# Reading a minibinder interface on an MmcQ/YjbR family protein

Target sequence: MDIEEFKEFCSSFEGVTEEFPNDDNTIVYKVMGEVFALTDVDKFETINLKCDPVKAATLRDLYPEVKPGNYKDKRHWNNVDPHGYLSDVLIKEWIKDSYDLVVESLPRKDQRKVEKMIEKRKKKEKKEKEKQKNSEEE

Starting binder sequence: SEEDEGLTGEQLRKKAKIKTIKKIFLPIVFQFRATGIALAAQVEKNAKAGNKKMAAALYQAAYNNDLTVIAVFNTVVALIKEVKA

Structure prediction before any mutation:
Amino acid sequence: MDIEEFKEFCSSFEGVTEEFPNDDNTIVYKVMGEVFALTDVDKFETINLKCDPVKAATLRDLYPEVKPGNYKDKRHWNNVDPHGYLSDVLIKEWIKDSYDLVVESLPRKDQRKVEKMIEKRKKKEKKEKEKQKNSEEE
Amino acid sequence: SEEDEGLTGEQLRKKAKIKTIKKIFLPIVFQFRATGIALAAQVEKNAKAGNKKMAAALYQAAYNNDLTVIAVFNTVVALIKEVKA
């Protein structure tokens, strides 16, 4: 996975912001103010992702590309090497898992805001499909 | 041992179940990973050689292998979590 694919995929989720919190090259992706992914955009040697502790320990047993994270705490965060033999399918799965875990950990108020954004998008997409279908039938 | 006696009988049974789950399933996940690496190498080789149909077929096989890895791995994690619950 290259840096542009990583940035595009992280940005595809609802309620995501992209930030450079320091004067260094660290990019962070947040949902409702909480980080779910970060990397150095110039080096792009590791991706930091949140992971369930049982899953994280098991990933580290199987994948040399997965190491204990150095962001916040090593129990819940992994460093993932994006240039090894890991497929994009696996890395994308773990990015989505990180996003979902961070959303689940939000205060209930913020969880509902994310849920409403998802519902609003789905309703808009459904209306556009119905409008297009009706136009084609005429 | 004194360290082992810090664990209840239930905790020891759970630890043994988790060890068994890992012993059975993690080698299987490792084999699917090795297959995925080999398929990815063949995709690149055939793409460089201009063998577009073969590269596409190998890519599909690699993709299906990745889905299998995800499914088996997530099942292992779910089994471990169930034992811990």

The target is an MmcQ/YjbR family DNA-binding protein from the Bacteroidota/Chlorobiota group, and the binder is an 85-residue minibinder that meets it with two helices. Binder helix 1 lies against target D61, L62, Y63, E65 and Y85. Helix 2 runs from target S87, V89, L90 and E93 across to target L62, L59, T58, K55, V54 and D52.

All structures here are computer models, and every effect on binding is predicted from them, not measured. Each trial mutates the running best, which at first is the starting binder.

## Along the two binder helices

Q: Trial 1 makes A41K on helix 1, where the alanine has no lasting contact with the target. Could it give the binder a tighter hold?

A: No, the predicted hold stays similar. The lysine finds no steady partner either, which probably explains why the added charge matters so little. The mutation is not kept.

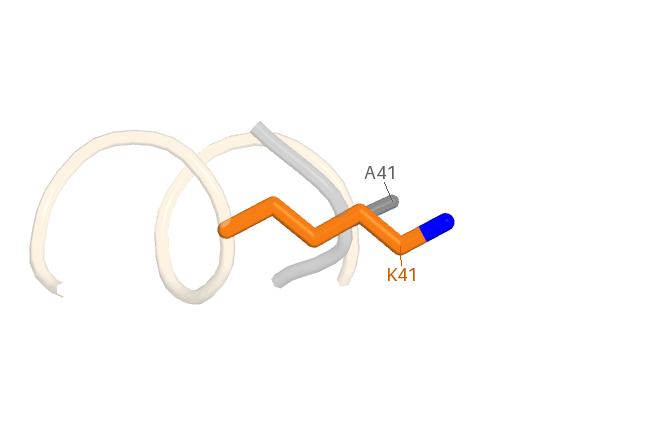
A41K, with the old side chain in gray and the new in orange; target residues, blue in the close-ups, are too distant to appear here. Here and below, any dashes link polar atoms that lie close in one sampled model; the text counts only contacts that most of the models share.

Q: Trial 2 is V29D+L67F+I80F. Binder V29 rests against target L62, L67 grazes target V89, and I80 sits on target V54. Does this variant enhance binding?

A: No, it greatly reduces predicted binding and is dropped. The binder cannot be placed reliably, so its new contacts are unknown. An aspartate beside a leucine may be costly, and the two rings may crowd the interface, but these effects cannot be separated.

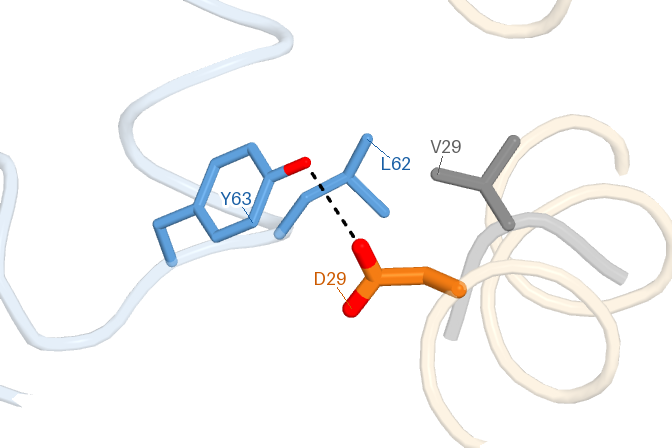
V29D beside target L62 and Y63.

Q: Trial 3 is K22N+F30V+I70K. Binder K22 forms a salt bridge with target D61, F30 brushes target L62, and I70 lies against target L90 and E93. Does the combination strengthen or weaken the complex?

A: It weakens the modelled complex severely, leaving no trustworthy arrangement of the chains. Removing a salt bridge and putting a charge beside target L90 are both plausible causes. The starting binder remains the running best.

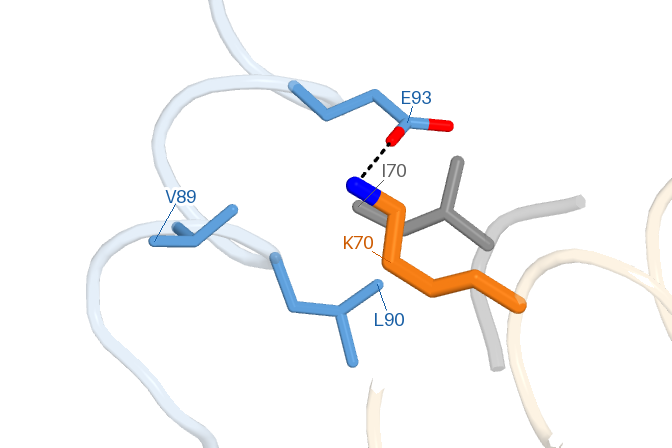
I70K with target V89, L90 and E93.

## Helix 2 and the surface beneath it

Q: Trial 4 makes V76L, replacing a valine with no consistent target contact. How does the variant bind compared with the running best?

A: It is predicted to bind more tightly. Binder L76 now rests against target T58. Leucine is longer than valine and probably closes a gap to the threonine, which offers some nonpolar surface. V76L is carried forward.

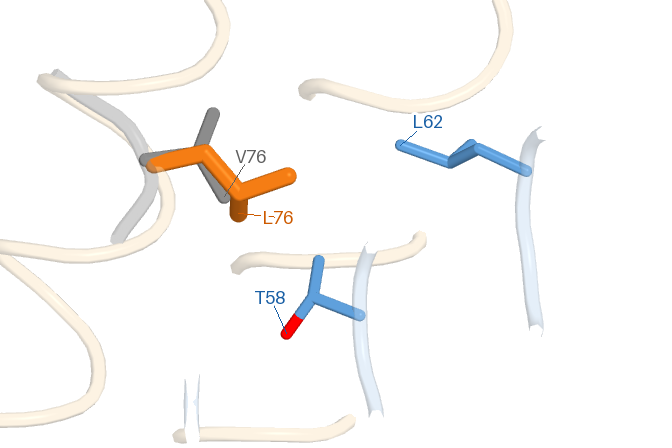
V76L near target T58 and L62.

Q: Trial 5 makes I70N, changing the isoleucine that contacts target L90 and E93. Could this tighten the binder's hold?

A: No, the predicted hold is far looser. Binder N70 still meets target L90 and forms a hydrogen bond with target E93, while binder D66 leaves target L90 and settles against target S87. The hydrogen bond apparently cannot repay the loss of a hydrophobic side chain beside the leucine. I70 stays.

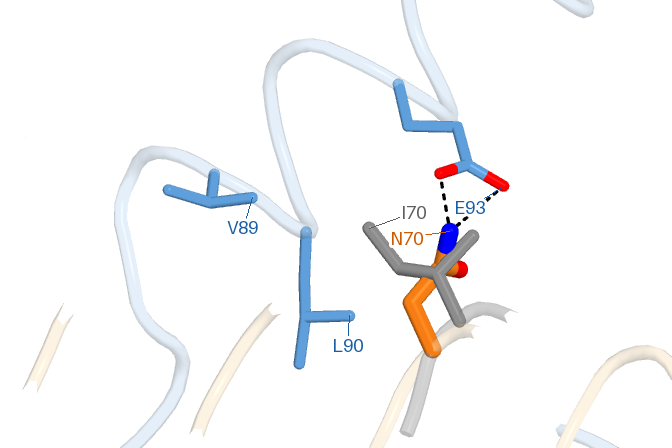
I70N among target V89, L90 and E93.

Q: Trial 6 puts a larger side chain over target L90 and E93 with I70Y. Does this variant enhance binding?

A: No, it reduces predicted binding and is set aside. Binder Y70 keeps both partners, reaches target W94 and D97, and hydrogen bonds to the latter. Binder L67 gains contact with target V89 and E93, while binder D66 loses target L90. The added contacts do not explain the decline, though the ring may fit less comfortably than isoleucine.

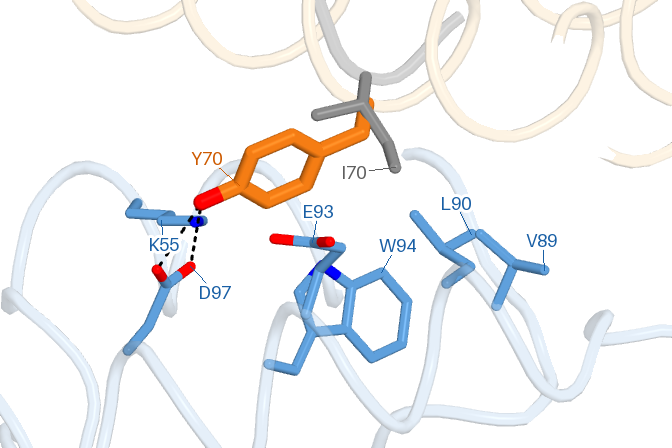
I70Y with target K55, V89, L90, E93, W94 and D97.

Q: Trial 7 makes D66S. The aspartate hydrogen bonds to target S87 and touches target V89 and L90. Does the mutation strengthen or weaken the complex?

A: It does neither in the prediction. Binder S66 loses target L90 but keeps the hydrogen bond and the contact with target V89, suggesting that a small, neutral polar group is enough. The running best retains D66.

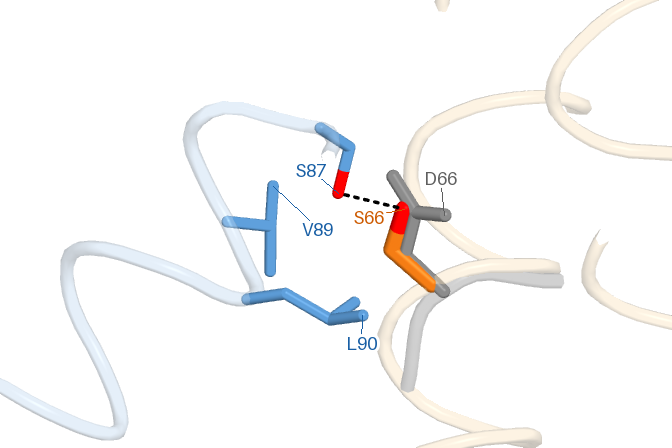
D66S next to target S87, V89 and L90.

Q: Trial 8 makes V77S, where the valine nestles against target K55 and T58. How does this variant bind compared with the running best?

A: It is predicted to bind much more weakly. Binder S77 only skims target K55 and no longer meets T58, and binder D66 loses target L90. Serine is probably too small and polar to cover the nonpolar parts of the lysine and threonine. V77 stays.

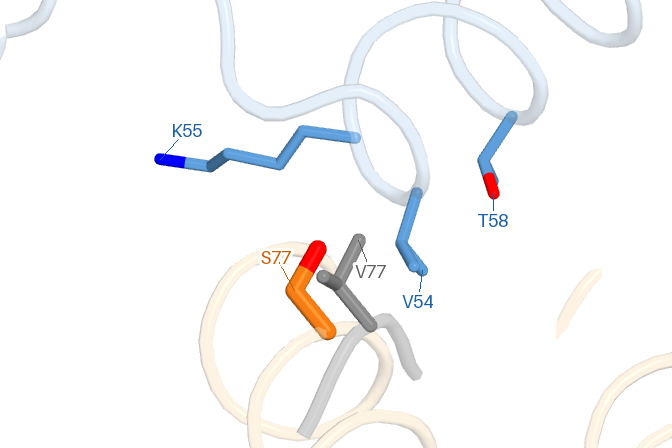
V77S facing target V54, K55 and T58.

Q: Trial 9 is F73Y+L76Q+K81I. Binder F73 spans target K55, T58, L59 and L62, and L76 meets target T58. Binder K81 touches target V54 and forms a salt bridge with target D52. Could these mutations give a tighter hold?

A: No, the computed hold is far looser, and no dependable binding geometry emerges. The variant adds polar groups at two hydrophobic contacts and removes a salt bridge, any of which could contribute. It is discarded.

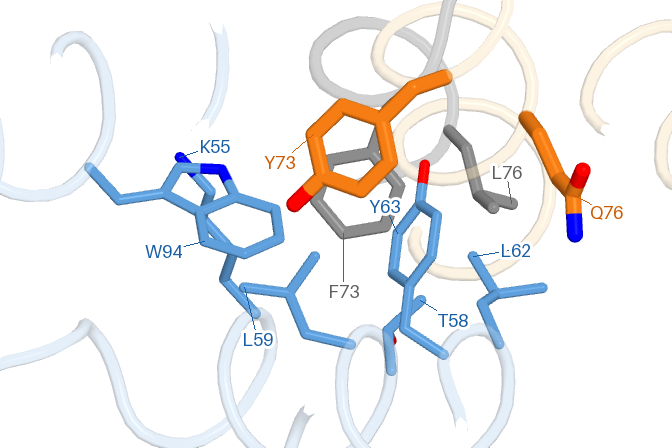
F73Y+L76Q with target K55, T58, L59, L62, Y63 and W94.

Q: Trial 10 makes I70H, again at the contact with target L90 and E93. Does the histidine variant enhance binding?

A: No, it sharply reduces predicted binding, and the binder's placement is too uncertain to read contacts from. Asparagine, tyrosine and histidine all fall short, which suggests a preference for a compact aliphatic side chain. I70 is retained.

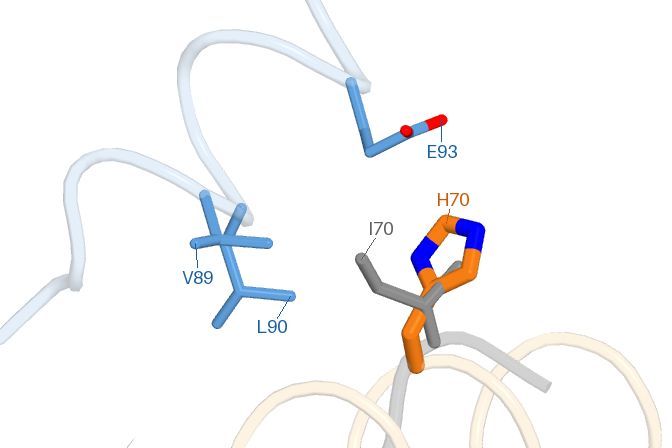
I70H alongside target V89, L90 and E93.

## Both helices around target D61 and L62

Q: Trial 11 makes L26R on helix 1, where the leucine leans on target L62. Does it strengthen or weaken the complex?

A: It strengthens the modelled complex greatly. Binder R26 keeps the contact with target L62, forms a salt bridge with target D61 and hydrogen bonds to that residue's backbone. Binder R33 also gains target P64, and binder F73 gains target Y63. Arginine likely suits this spot because its hydrocarbon stem covers the leucine while its charged tip reaches the aspartate. L26R joins V76L in the running best.

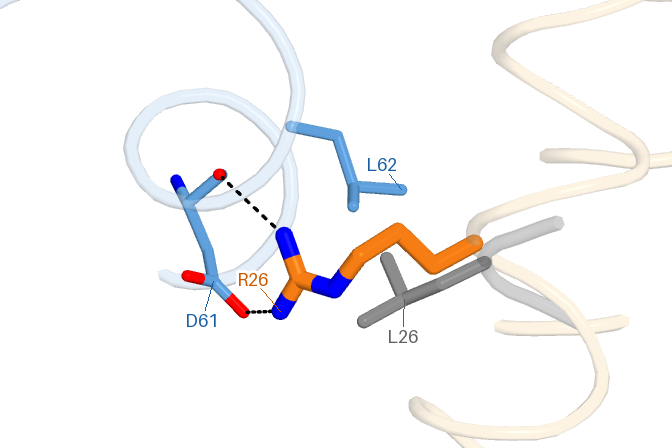
L26R beside target D61 and L62.

Q: Trial 12 is R33E+D66Q+F73L. Binder R33 touches target P64 and forms a salt bridge with target E65. Binder D66 meets target S87, V89 and L90, and binder F73 covers target K55, T58, L59, L62 and Y63. How does the variant bind compared with the running best?

A: It is predicted to bind about as well, and is not kept. Binder E33 lies against target Y63 and hydrogen bonds to it, Q66 keeps target S87 and V89, and L73 meets only target L59 and Y63. Binder V29, F30 and I70 lose target Y63, L62 and L90, respectively. These losses make the level outcome hard to explain, although the mutations may offset one another.

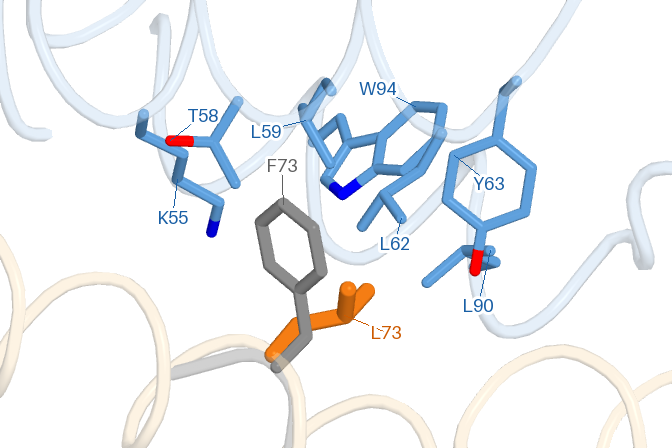
F73L with target K55, T58, L59, L62, Y63, L90 and W94.

Q: Trial 13 is R26D+L76R+K84V. Binder R26 engages target D61 and L62, L76 rests on target T58, and K84 just reaches target V54. Could this set tighten the hold?

A: No, the predicted hold is far looser, and the running best stands. Binder D26 keeps only target L62, R76 hydrogen bonds to target T58 and touches target L62, and V84 remains marginal. Binder R33 trades target P64 for Y63, V29 loses target Y63, and N74 loses its hydrogen bond to target K55. Repulsion between binder D26 and target D61 is a likely contributor, though it is not tested alone.

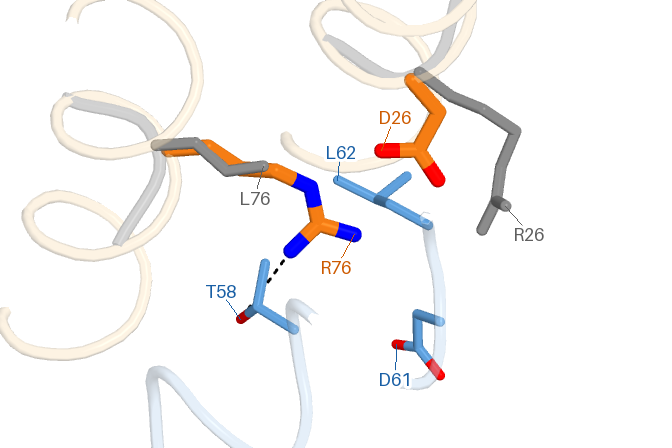
R26D+L76R around target T58, D61 and L62.

Q: Trial 14 is R26F+D66S+F73V. Binder R26 pairs with target D61 and touches target L62, D66 meets target S87, V89 and L90, and F73 spans target K55, T58, L59, L62 and Y63. Does this variant enhance binding?

A: Yes, it enhances predicted binding, and all three mutations are carried forward. Binder F26 lies across target D61 and L62, S66 hydrogen bonds to target S87 and touches target V89, and V73 meets only target L62. Binder V29 loses target Y63. With a salt bridge and other contacts gone, the gain has no obvious explanation. A ring at position 26 and a smaller residue at 73 may fit well together around target L62, but no single mutation can take the credit.

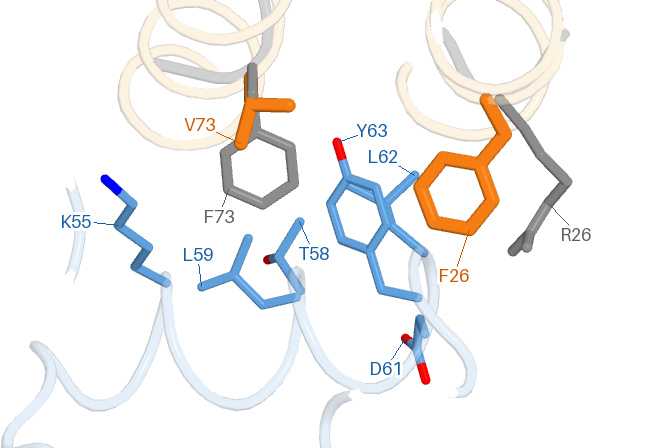
R26F+F73V with target K55, T58, L59, D61, L62 and Y63.

## Other positions on helix 1

Q: Trial 15 makes A47E, at an alanine without a regular partner on the target. Does it strengthen or weaken the complex?

A: Neither, according to the prediction. The glutamate also makes no lasting contact, so its charge presumably sits in solvent. The mutation is not kept.

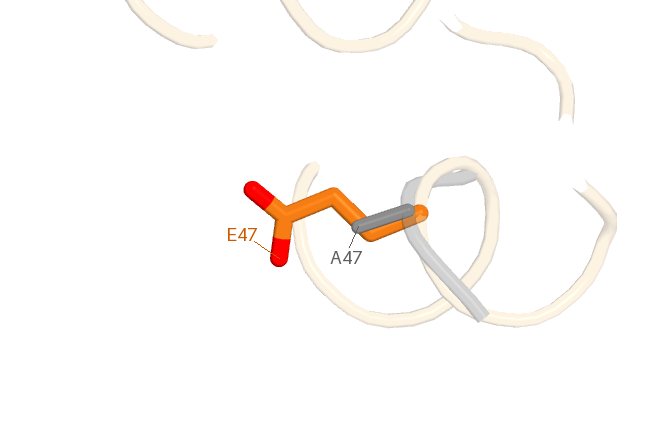
A47E, with no target residue near enough to draw.

Q: Trial 16 makes I24T, at an isoleucine that has no persistent target contact. How does the variant bind compared with the running best?

A: Its predicted binding is about the same. The threonine does not engage the target either, which likely makes the change in polarity unimportant to the interface. I24 stays.

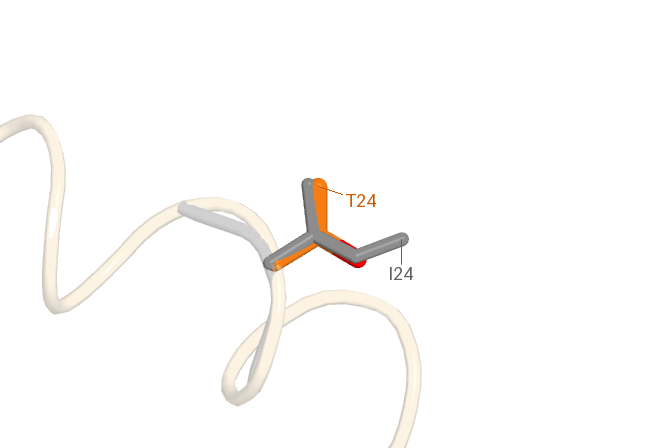
I24T, with no target residue within drawing distance.

## The middle of the helix 2 contact

Q: Trial 17 makes V73A, shortening the valine that rests on target L62. Could it give the binder a tighter hold?

A: No, the predicted hold is looser. Binder A73 scarcely reaches target L62, and although binder L76 now touches that leucine, binder R33 loses target P64. Alanine probably leaves too much space unfilled, so V73 stays.

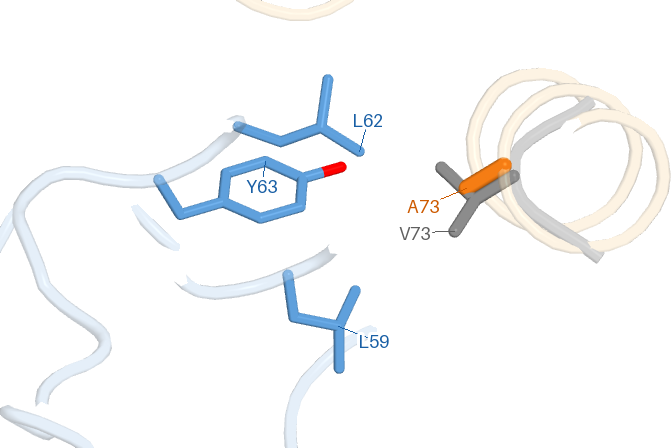
V73A near target L59, L62 and Y63.

## The whole interface

The best design overall comes from trial 14. It differs from the start by L26F+D66S+F73V+V76L and is predicted to bind far better, with a confidently modelled interface.

Final binder sequence: SEEDEGLTGEQLRKKAKIKTIKKIFFPIVFQFRATGIALAAQVEKNAKAGNKKMAAALYQAAYNNSLTVIAVVNTLVALIKEVKA

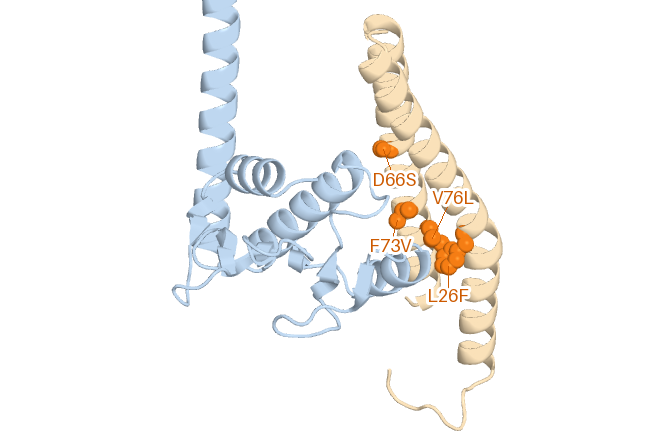
The final complex, with the target in pale blue, the binder in pale orange and the side chains that differ from the start as orange spheres.

The predictions favor a row of aliphatic side chains on binder helix 2: I70 against target V89, L90 and E93, V73 against target L62, L76 against target T58, and V77 against target K55 and T58. Single mutations support each of these choices. Position 73 seems to need more bulk than alanine, but not necessarily a ring. At one end of the row, binder position 66 can reach target S87 with either serine or aspartate. At the other, binder I80 and K81 cover target V54 and K81 pairs with target D52, although neither is tested alone.

On helix 1, the predictions favor a large side chain at position 26 that reaches both target D61 and L62: arginine, or phenylalanine when accompanied by S66 and V73. Binder V29 and F30 also surround target L62, while K22 and R33 form salt bridges with target D61 and E65, respectively. The separate worth of these four remains uncertain, and binder positions 24, 41 and 47 appear to matter little.

The models argue against polar or aromatic replacements at binder position 70, serine at 77 and alanine at 73. Less certainly, they also disfavor acidic residues at binder positions 26 and 29, close to target D61 and L62. Overall, they favor well-fitted hydrophobic side chains over simply adding contacts.